Substitutions in a nanobody against a Caenorhabditis ubiquitin-like domain-containing protein

The target, a ubiquitin-like domain-containing protein from Caenorhabditis: MPDFSTQTEEFTPFSVISLDGTSHVAMSGKAAATVIRIKISYSSQTGKPLRNMRLCLRGRLLDDDETLASLDISPYTVFVAVIRDPNDSQVTRL

The starting nanobody, numbered sequentially rather than by an antibody scheme: QVQLQESGGGLVQPGGSLRLSCIASGRTFSLFNMGWFRQVPGKERTFVSGILWSNGRTYYVNSVKGRFTISRDRAKNTVYLQMNSLKPEDTAVYYCAAKPRSSPTPYWGQGTQVTVSS

Predicted structure:
């Protein structure tokens, strides 16, 4: 089957994992999809709290309004979800 | 468990061409995508190209678009990378990657050296 996806909205697959490695969700998104949308979907699928969740990619914590296009993702991209308690002295650096 | 075997690397002059092959074996039933990364000594392995197994959609890093073409033969569990108009900047060890849907971490091959120099 020829690939005609260049004429329609294209989805790129990627993964989101928890910092401790106990959770993995395979997702996909269009170029305009934002970090907040990824966080919402991950929270919904895993039950992990959205509040204080940050996504990390390539050693950088991401802002909610960043897009998949601006992050130059590939099918091998892995986001790490970090959930931080504001008073937690056990914060683990990525 | 998936094993990957690359071939096709070598020494070529600028402007030349090479074709890399990667054959996957073992528990290949759930492969989701295959592709190529490359690594220059002292730097991280970086994405070059990938192909989704189910629909054949292709992805390229910008620096190789128009010069490299990824393709697959699903019956042989093989991915190819046709590299045209090679530049000295393409010199690297090229690694095949294969990723099942269930894992965020790809399986890696041993790598094949591509050297572009006069």
């Amino acid at each position: 089957m020829p690939d005609f996806s260049t004429q329609t909205e294209e989805f790129t697959p990627f993964s989101v994992i928890s910092l401790d490695g106990t959770s993995h969700v395979a997702m996909s998104g269009k170029a305009a999809a934002t970090v907040i949308r990824i966080k919402i979907s991950y929270s919904s699928q895993t039950g992990k709290p959205l509040r204080n969740m940050r996504l990390c990619l390539r050693g950088r914590l991401l802002d909610d309004d960043e897009t998949l296009a601006s992050l130059d993702i590939s099918p091998y991209t892995v986001f790490v979800a970090v959930i931080r308690d504001p008073n937690d002295s056990q914060v683990t650096r990525l | 468990q998936v094993q990957l075997q690359e071939s096709g690397g070598g020494l070529v002059q600028p402007g030349g061409s090479l074709r890399l092959s990667c054959i996957a074996s073992g528990r290949t039933f759930s492969l989701f995508n295959m592709g190529w990364f490359r690594q220059v000594p002292g730097k991280e392995r970086t994405f070059v190209s990938g192909i989704l197994w189910s629909n054949g959609r292709t992805y390229y890093v910008n620096s190789v678009k128009g010069r490299f073409t990824i393709s697959r033969d699903r019956a042989k569990n093989t991915v190819y990378l046709q590299m045209n108009s090679l530049k000295p900047e393409d010199t690297a060890v090229y690694y095949c990657a294969a990723k099942p849907r269930s894992s965020p971490t790809p399986y890696w091959g041993q790598g094949t050296q591509v050297t572009v120099s006069s």

Nothing here was measured: every structure and every effect on binding is a model's prediction.

Is the Y59W variant predicted to enhance the nanobody's binding to the target? Yes, it is. In CDR2, Y59 hydrogen-bonds to the backbone of target F11 and rests against target T12 and P75. Tryptophan hydrogen-bonds to T12 instead, still lies against T12 and P75, and also reaches target P13, while the binder's L52 largely lets go of that proline. Proline rings sit well against aromatic faces, so the broader indole probably covers this patch better. Y59W is kept, and this design becomes the reference, the best so far, on which the next step builds.

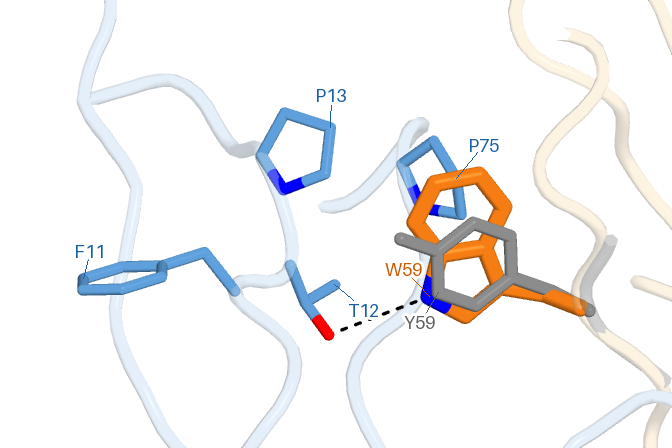
Y59W beside target F11, T12, P13 and P75, with the old side chain in gray, the new one in orange and the target's residues in blue. Only one of the repeated predictions is pictured each time, with dashes for its possible hydrogen bonds; the description keeps to bonds found in a majority of the models.

Does the A97S variant outperform the reference in modelled binding? No, they perform about alike. A97, at the base of CDR3, lies against target Y76 and hydrogen-bonds to it through the backbone. Serine does both and adds a side-chain hydrogen bond, but the backbone bond from the binder's M34 to Y76 disappears. The gain and loss may cancel, and alanine stays.

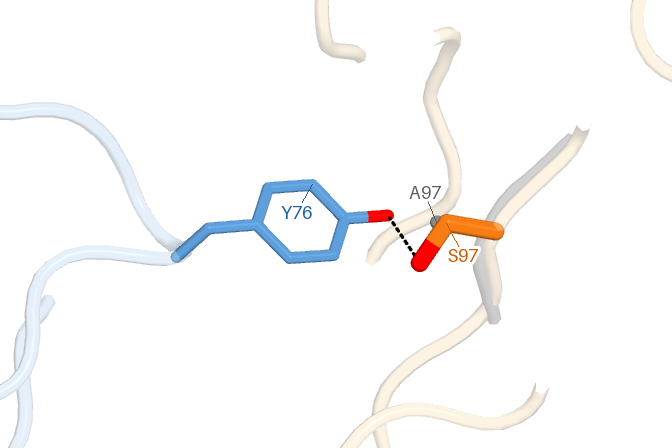
A97S beside target Y76.

How would you characterise the impact of F32K on the bound state? It is predicted to be greatly destabilised. F32, in CDR1, sits against target P13, whereas with lysine the model finds no convincing way to dock the nanobody. A flexible, charged chain is probably a poor stand-in for an aromatic ring beside a proline. F32 is retained.

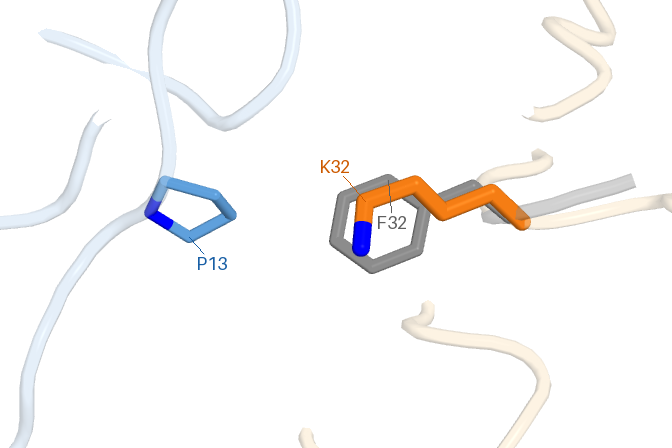
F32K beside target P13, with the variant laid onto the earlier design's pose.

Is L52V likely to strengthen binding? No, it is predicted to weaken it greatly. L52, in CDR2, only grazes target P13 in the reference, yet the valine variant has no reliable bound arrangement. So faint a contact does not explain the loss. Leucine may support neighbouring binder side chains in a way that the shorter, branched valine cannot, and it stays.

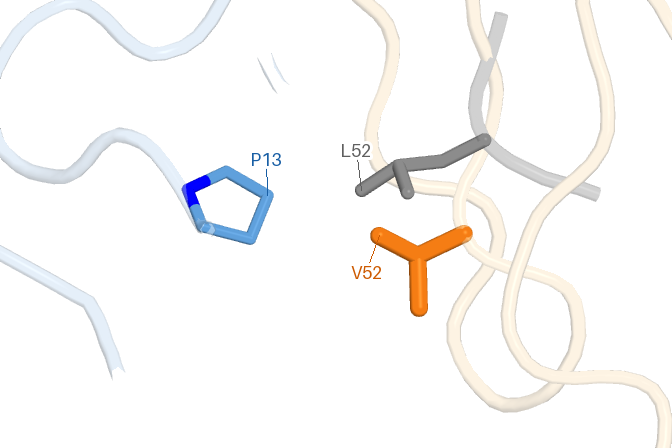
L52V beside target P13.

Does the G35A variant enhance computed binding? No, it reduces it. G35, at the end of CDR1, makes a backbone hydrogen bond to target Y76, which alanine replaces with simple contact against the tyrosine. The binder's N33 and K99 gain backbone bonds to Y76, but M34 loses its own, and S102 loses its bond to target H24. Even a methyl group seems to crowd the tyrosine and shift the fit, so glycine remains.

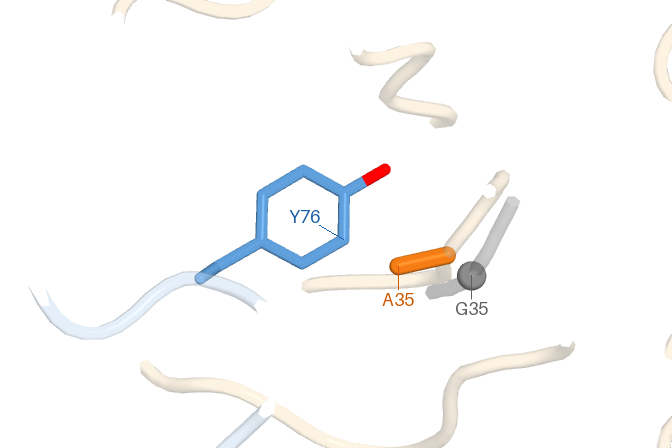
G35A beside target Y76.

Is the P100R variant expected to outperform the reference at binding? Yes, it comes out ahead. Neither proline nor arginine at this CDR3 position touches the target consistently. Elsewhere in the binder, N33 bonds to target Y76 through its backbone instead of its side chain, M34 loses its backbone bond to Y76, and F32 slips off target P13. These changes do not account for the gain, though removing proline's constraint may let the loop settle differently. The reference now carries Y59W/P100R.

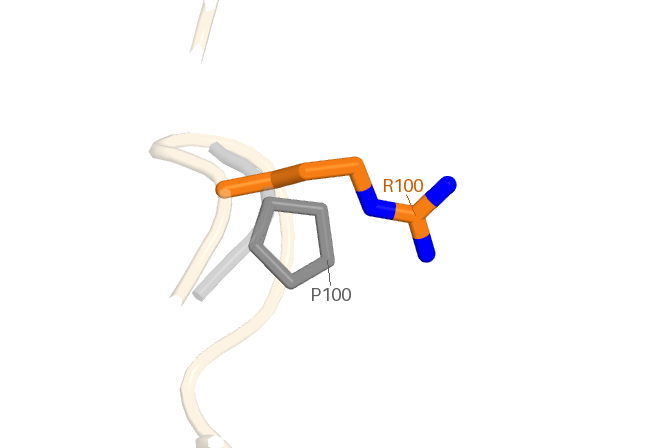
P100R, with no target residue close enough to be drawn.

What impact does A97V have on the modelled bound state? It is severely destabilised. Alanine lies against target Y76 and bonds to it through the backbone, but valine leaves the model unable to place the nanobody with confidence. Since serine is tolerated here, the likely trouble is branched bulk in a tight space beside the tyrosine. A97 stays.

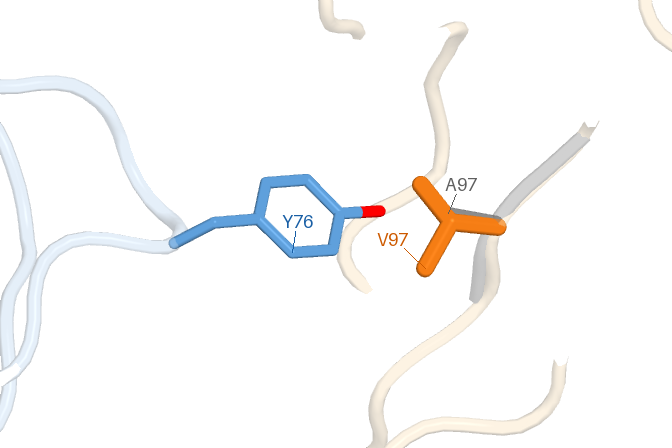
A97V beside target Y76, with the variant laid onto the earlier design's pose.

Is N33L likely to strengthen binding? Yes, and the predicted gain is large. N33, in CDR1, touches target P75 and Y76 and makes a backbone hydrogen bond to Y76. Leucine keeps both neighbours without that bond, and the binder's F32 returns to target P13. Similar in shape to asparagine but nonpolar, leucine probably suits the proline and tyrosine rings better and avoids burying an amide. The reference becomes N33L/Y59W/P100R.

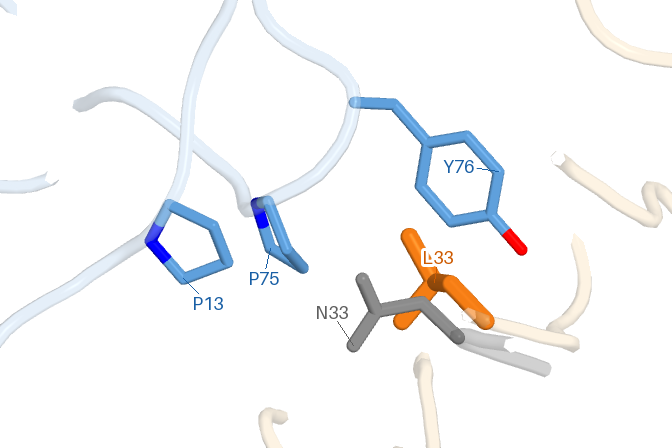
N33L beside target P13, P75 and Y76.

Is the M34V variant predicted to enhance binding? No, binding is essentially unaltered. Methionine and valine at this CDR1 position each only brush target Y76. This side chain usually points into a nanobody's core, which may be why exchanging one hydrophobic residue for another matters little to the interface. The reference keeps M34.

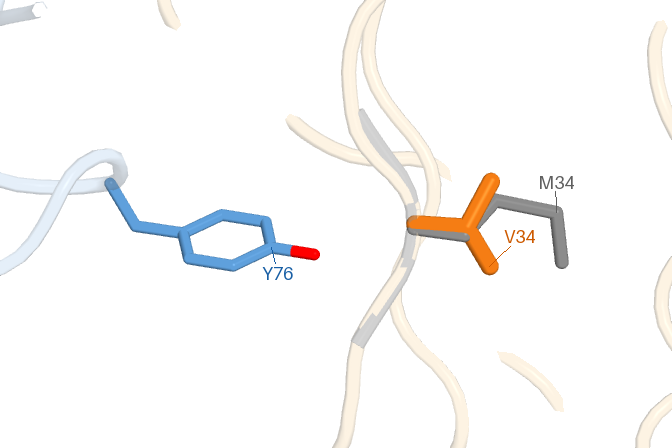
M34V beside target Y76.

Does the F32L variant outperform the reference in predicted binding? No, it underperforms by a wide margin. Phenylalanine rests on target P13, while leucine finds no lasting contact with the target, and the binder's R101 also loses its contact with target A26. Taken with the lysine result, this suggests that hydrophobicity alone is not enough and that the ring's size and flat shape matter. F32 stays.

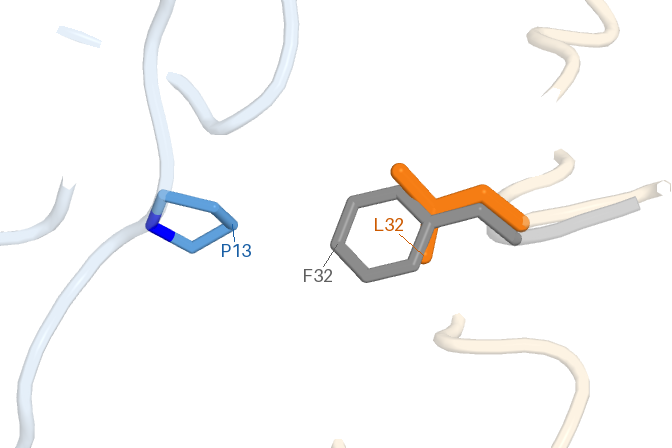
F32L beside target P13.

How would you characterise the effect of S102T on the bound state? It is computed to be about the same. S102, in CDR3, hydrogen-bonds to target H24 through its backbone, and threonine does likewise. A main-chain bond can plausibly ignore an extra methyl group on the side chain. With nothing gained, serine is kept.

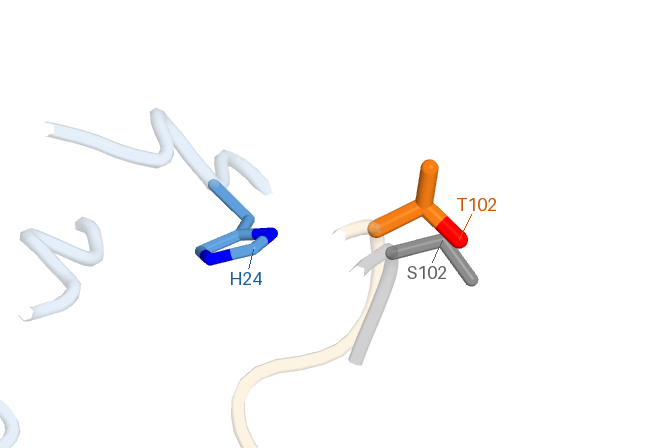
S102T beside target H24.

Is S103G likely to strengthen binding? No, the prediction is for much weaker binding. S103, in CDR3, has only glancing contact with target H24. Glycine skims target S15 and H24, and the binder's R101 comes away from target A26. Little direct contact is at stake, so the cost may lie in glycine's backbone freedom, which could loosen the loop where it meets the target's strands. S103 remains.

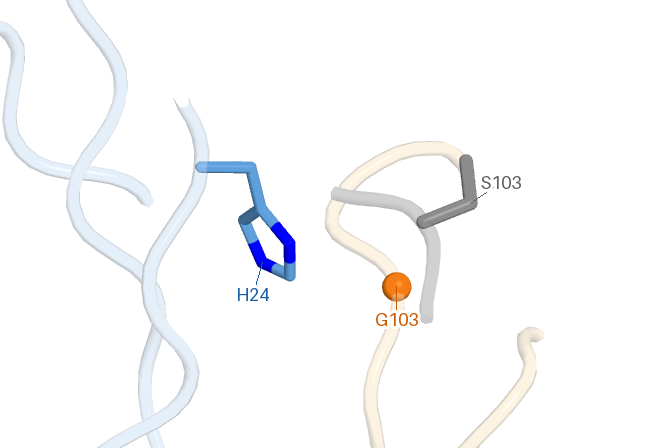
S103G beside target H24.

Does the P104V variant enhance modelled binding? No, it reduces it. P104, in CDR3, nestles against I17, H24 and V78 on the target's strands, and valine touches the same residues. However, the binder's R101 loses target A26, and S102 loses its backbone bond to H24. Valine supplies a nonpolar surface, but proline's ring probably also holds the preceding stretch of loop in position. The substitution is dropped.

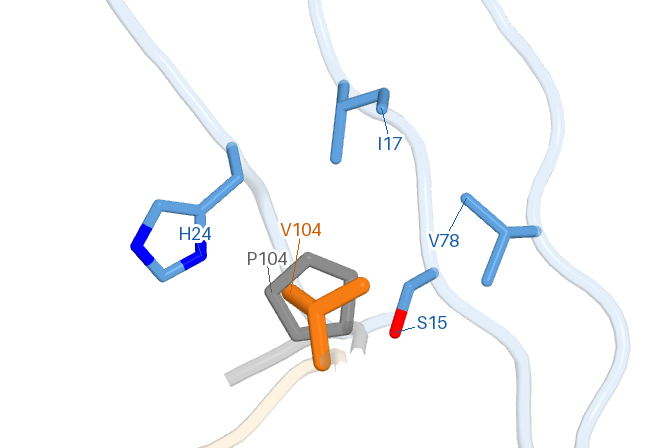
P104V beside target S15, I17, H24 and V78.

Is the G35W variant predicted to outperform the reference at binding? No, it falls far short. Glycine's backbone bonds to target Y76, whereas tryptophan yields no credible docked structure. Alanine is already unfavourable here, and an indole would presumably occupy the space the target's tyrosine needs. G35 is retained.

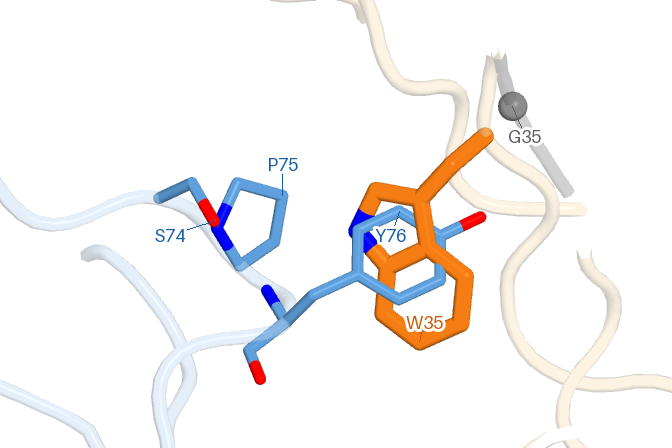
G35W beside target S74, P75 and Y76, with the variant laid onto the earlier design's pose.

What is the expected impact of S103T on the bound state? It is more or less unaltered. Threonine, like serine, makes only faint contact with target H24. Set beside the glycine result, this suggests that a small side chain helps here by restraining the backbone or supporting the loop, and that either hydroxyl-bearing residue will do. The reference keeps serine.

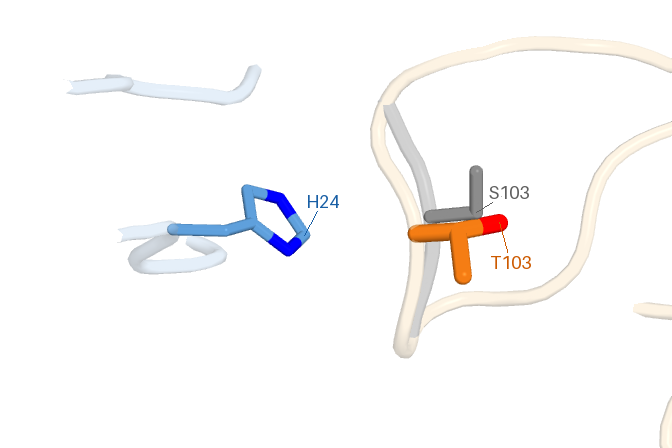
S103T beside target H24.

Is R101V likely to strengthen binding? No, the model expects it to weaken binding. R101, in CDR3, lies against target A26. Valine only just reaches target P13 and A26, and the binder's F32 loses its contact with P13. Arginine's long chain can provide packing surface as well as charge, and valine is probably too short to replace it. R101 stays.

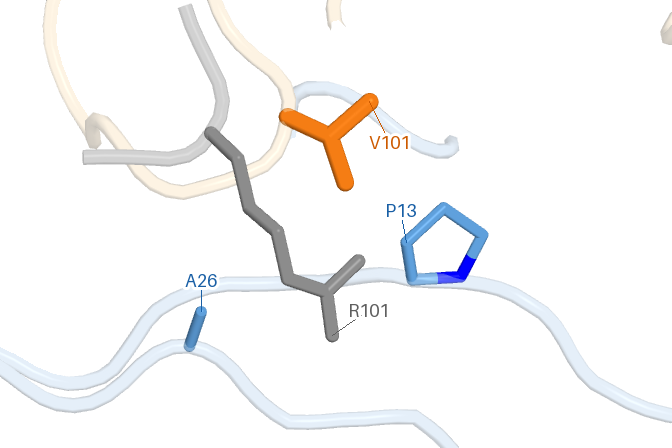
R101V beside target P13 and A26.

Does the K99F variant enhance predicted binding? No, it reduces it sharply. K99, in CDR3, lies against target Y76, and with phenylalanine no dependable complex emerges. Pairing two aromatic rings can be favourable, but lysine's slender, flexible chain may fit beside this tyrosine where a rigid ring cannot. Its charge could also contribute, which this step does not separate from shape. Lysine is kept.

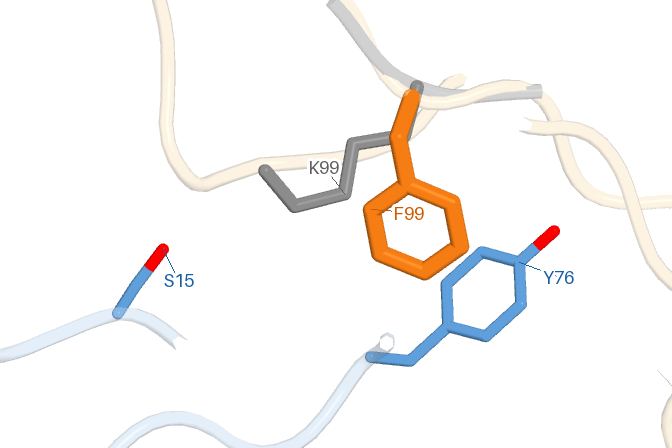
K99F beside target S15 and Y76, with the variant laid onto the earlier design's pose.

Does the L33V variant outperform the reference in computed binding? No, it underperforms. Valine touches target P75 and Y76 as leucine does, and even regains the backbone hydrogen bond to Y76, but the binder's F32 leaves target P13 and R101 leaves target A26. Asparagine shows the same backbone bond and also trails leucine, which suggests that a nonpolar side chain of the right length counts for more than that bond. L33 remains.

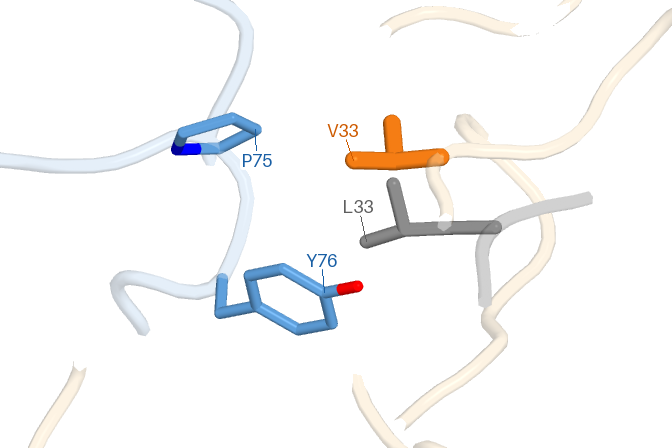
L33V beside target P75 and Y76.

How would you characterise the impact of R101I on the bound state? It is predicted to be destabilised. Where arginine rests on target A26, isoleucine hardly reaches it, and the binder's F32 again parts from target P13. The echo of valine suggests that these branched hydrophobic residues lack arginine's reach, although the lost charge or a change in loop shape could also matter. R101 is retained.

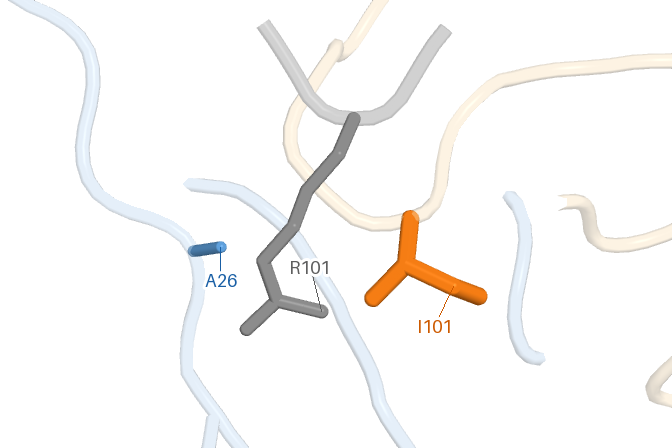
R101I beside target A26.

The best design overall is N33L/Y59W/P100R, which has a confidently modelled interface and is predicted to bind far better than the starting nanobody.

Its sequence is: QVQLQESGGGLVQPGGSLRLSCIASGRTFSLFLMGWFRQVPGKERTFVSGILWSNGRTWYVNSVKGRFTISRDRAKNTVYLQMNSLKPEDTAVYYCAAKRRSSPTPYWGQGTQVTVSS

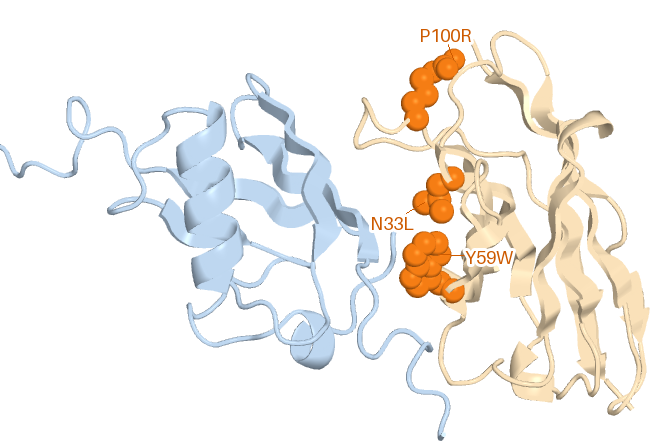
The whole final complex, with the target in pale blue, the binder in pale orange and the side chains that differ from the start as orange spheres.

What does this target want from a binder? Above all, the predictions favor a close-fitting pocket for target Y76, formed by the binder's L33, G35, F37, F47, A97, K99 and P106, with framework F47 also covering target S74 and P75. They favor leucine at 33, glycine at 35, a residue as small as alanine or serine at 97, and lysine over phenylalanine at 99. Around the target's prolines they favor aromatic rings, with F32 on P13 and W59 across P13 and P75, and leucine over valine at nearby binder position 52. The binder's R57 also forms a salt bridge with target E10 and bonds to the backbone of target F11, although no step tests it.

Along the target's strands, the predictions favor a CDR3 with R101 reaching target A26, serine or threonine at 102 and 103, a backbone bond from 102 to target H24, and P104 against target I17, H24 and V78. Arginine is preferred to proline at binder position 100 despite making no consistent contact. The changes to avoid, by these predictions, are added bulk at 35, branching at 97, loss of the ring at 32, branched hydrophobic residues at 101, and substitutions likely to loosen CDR3 at 103 or 104.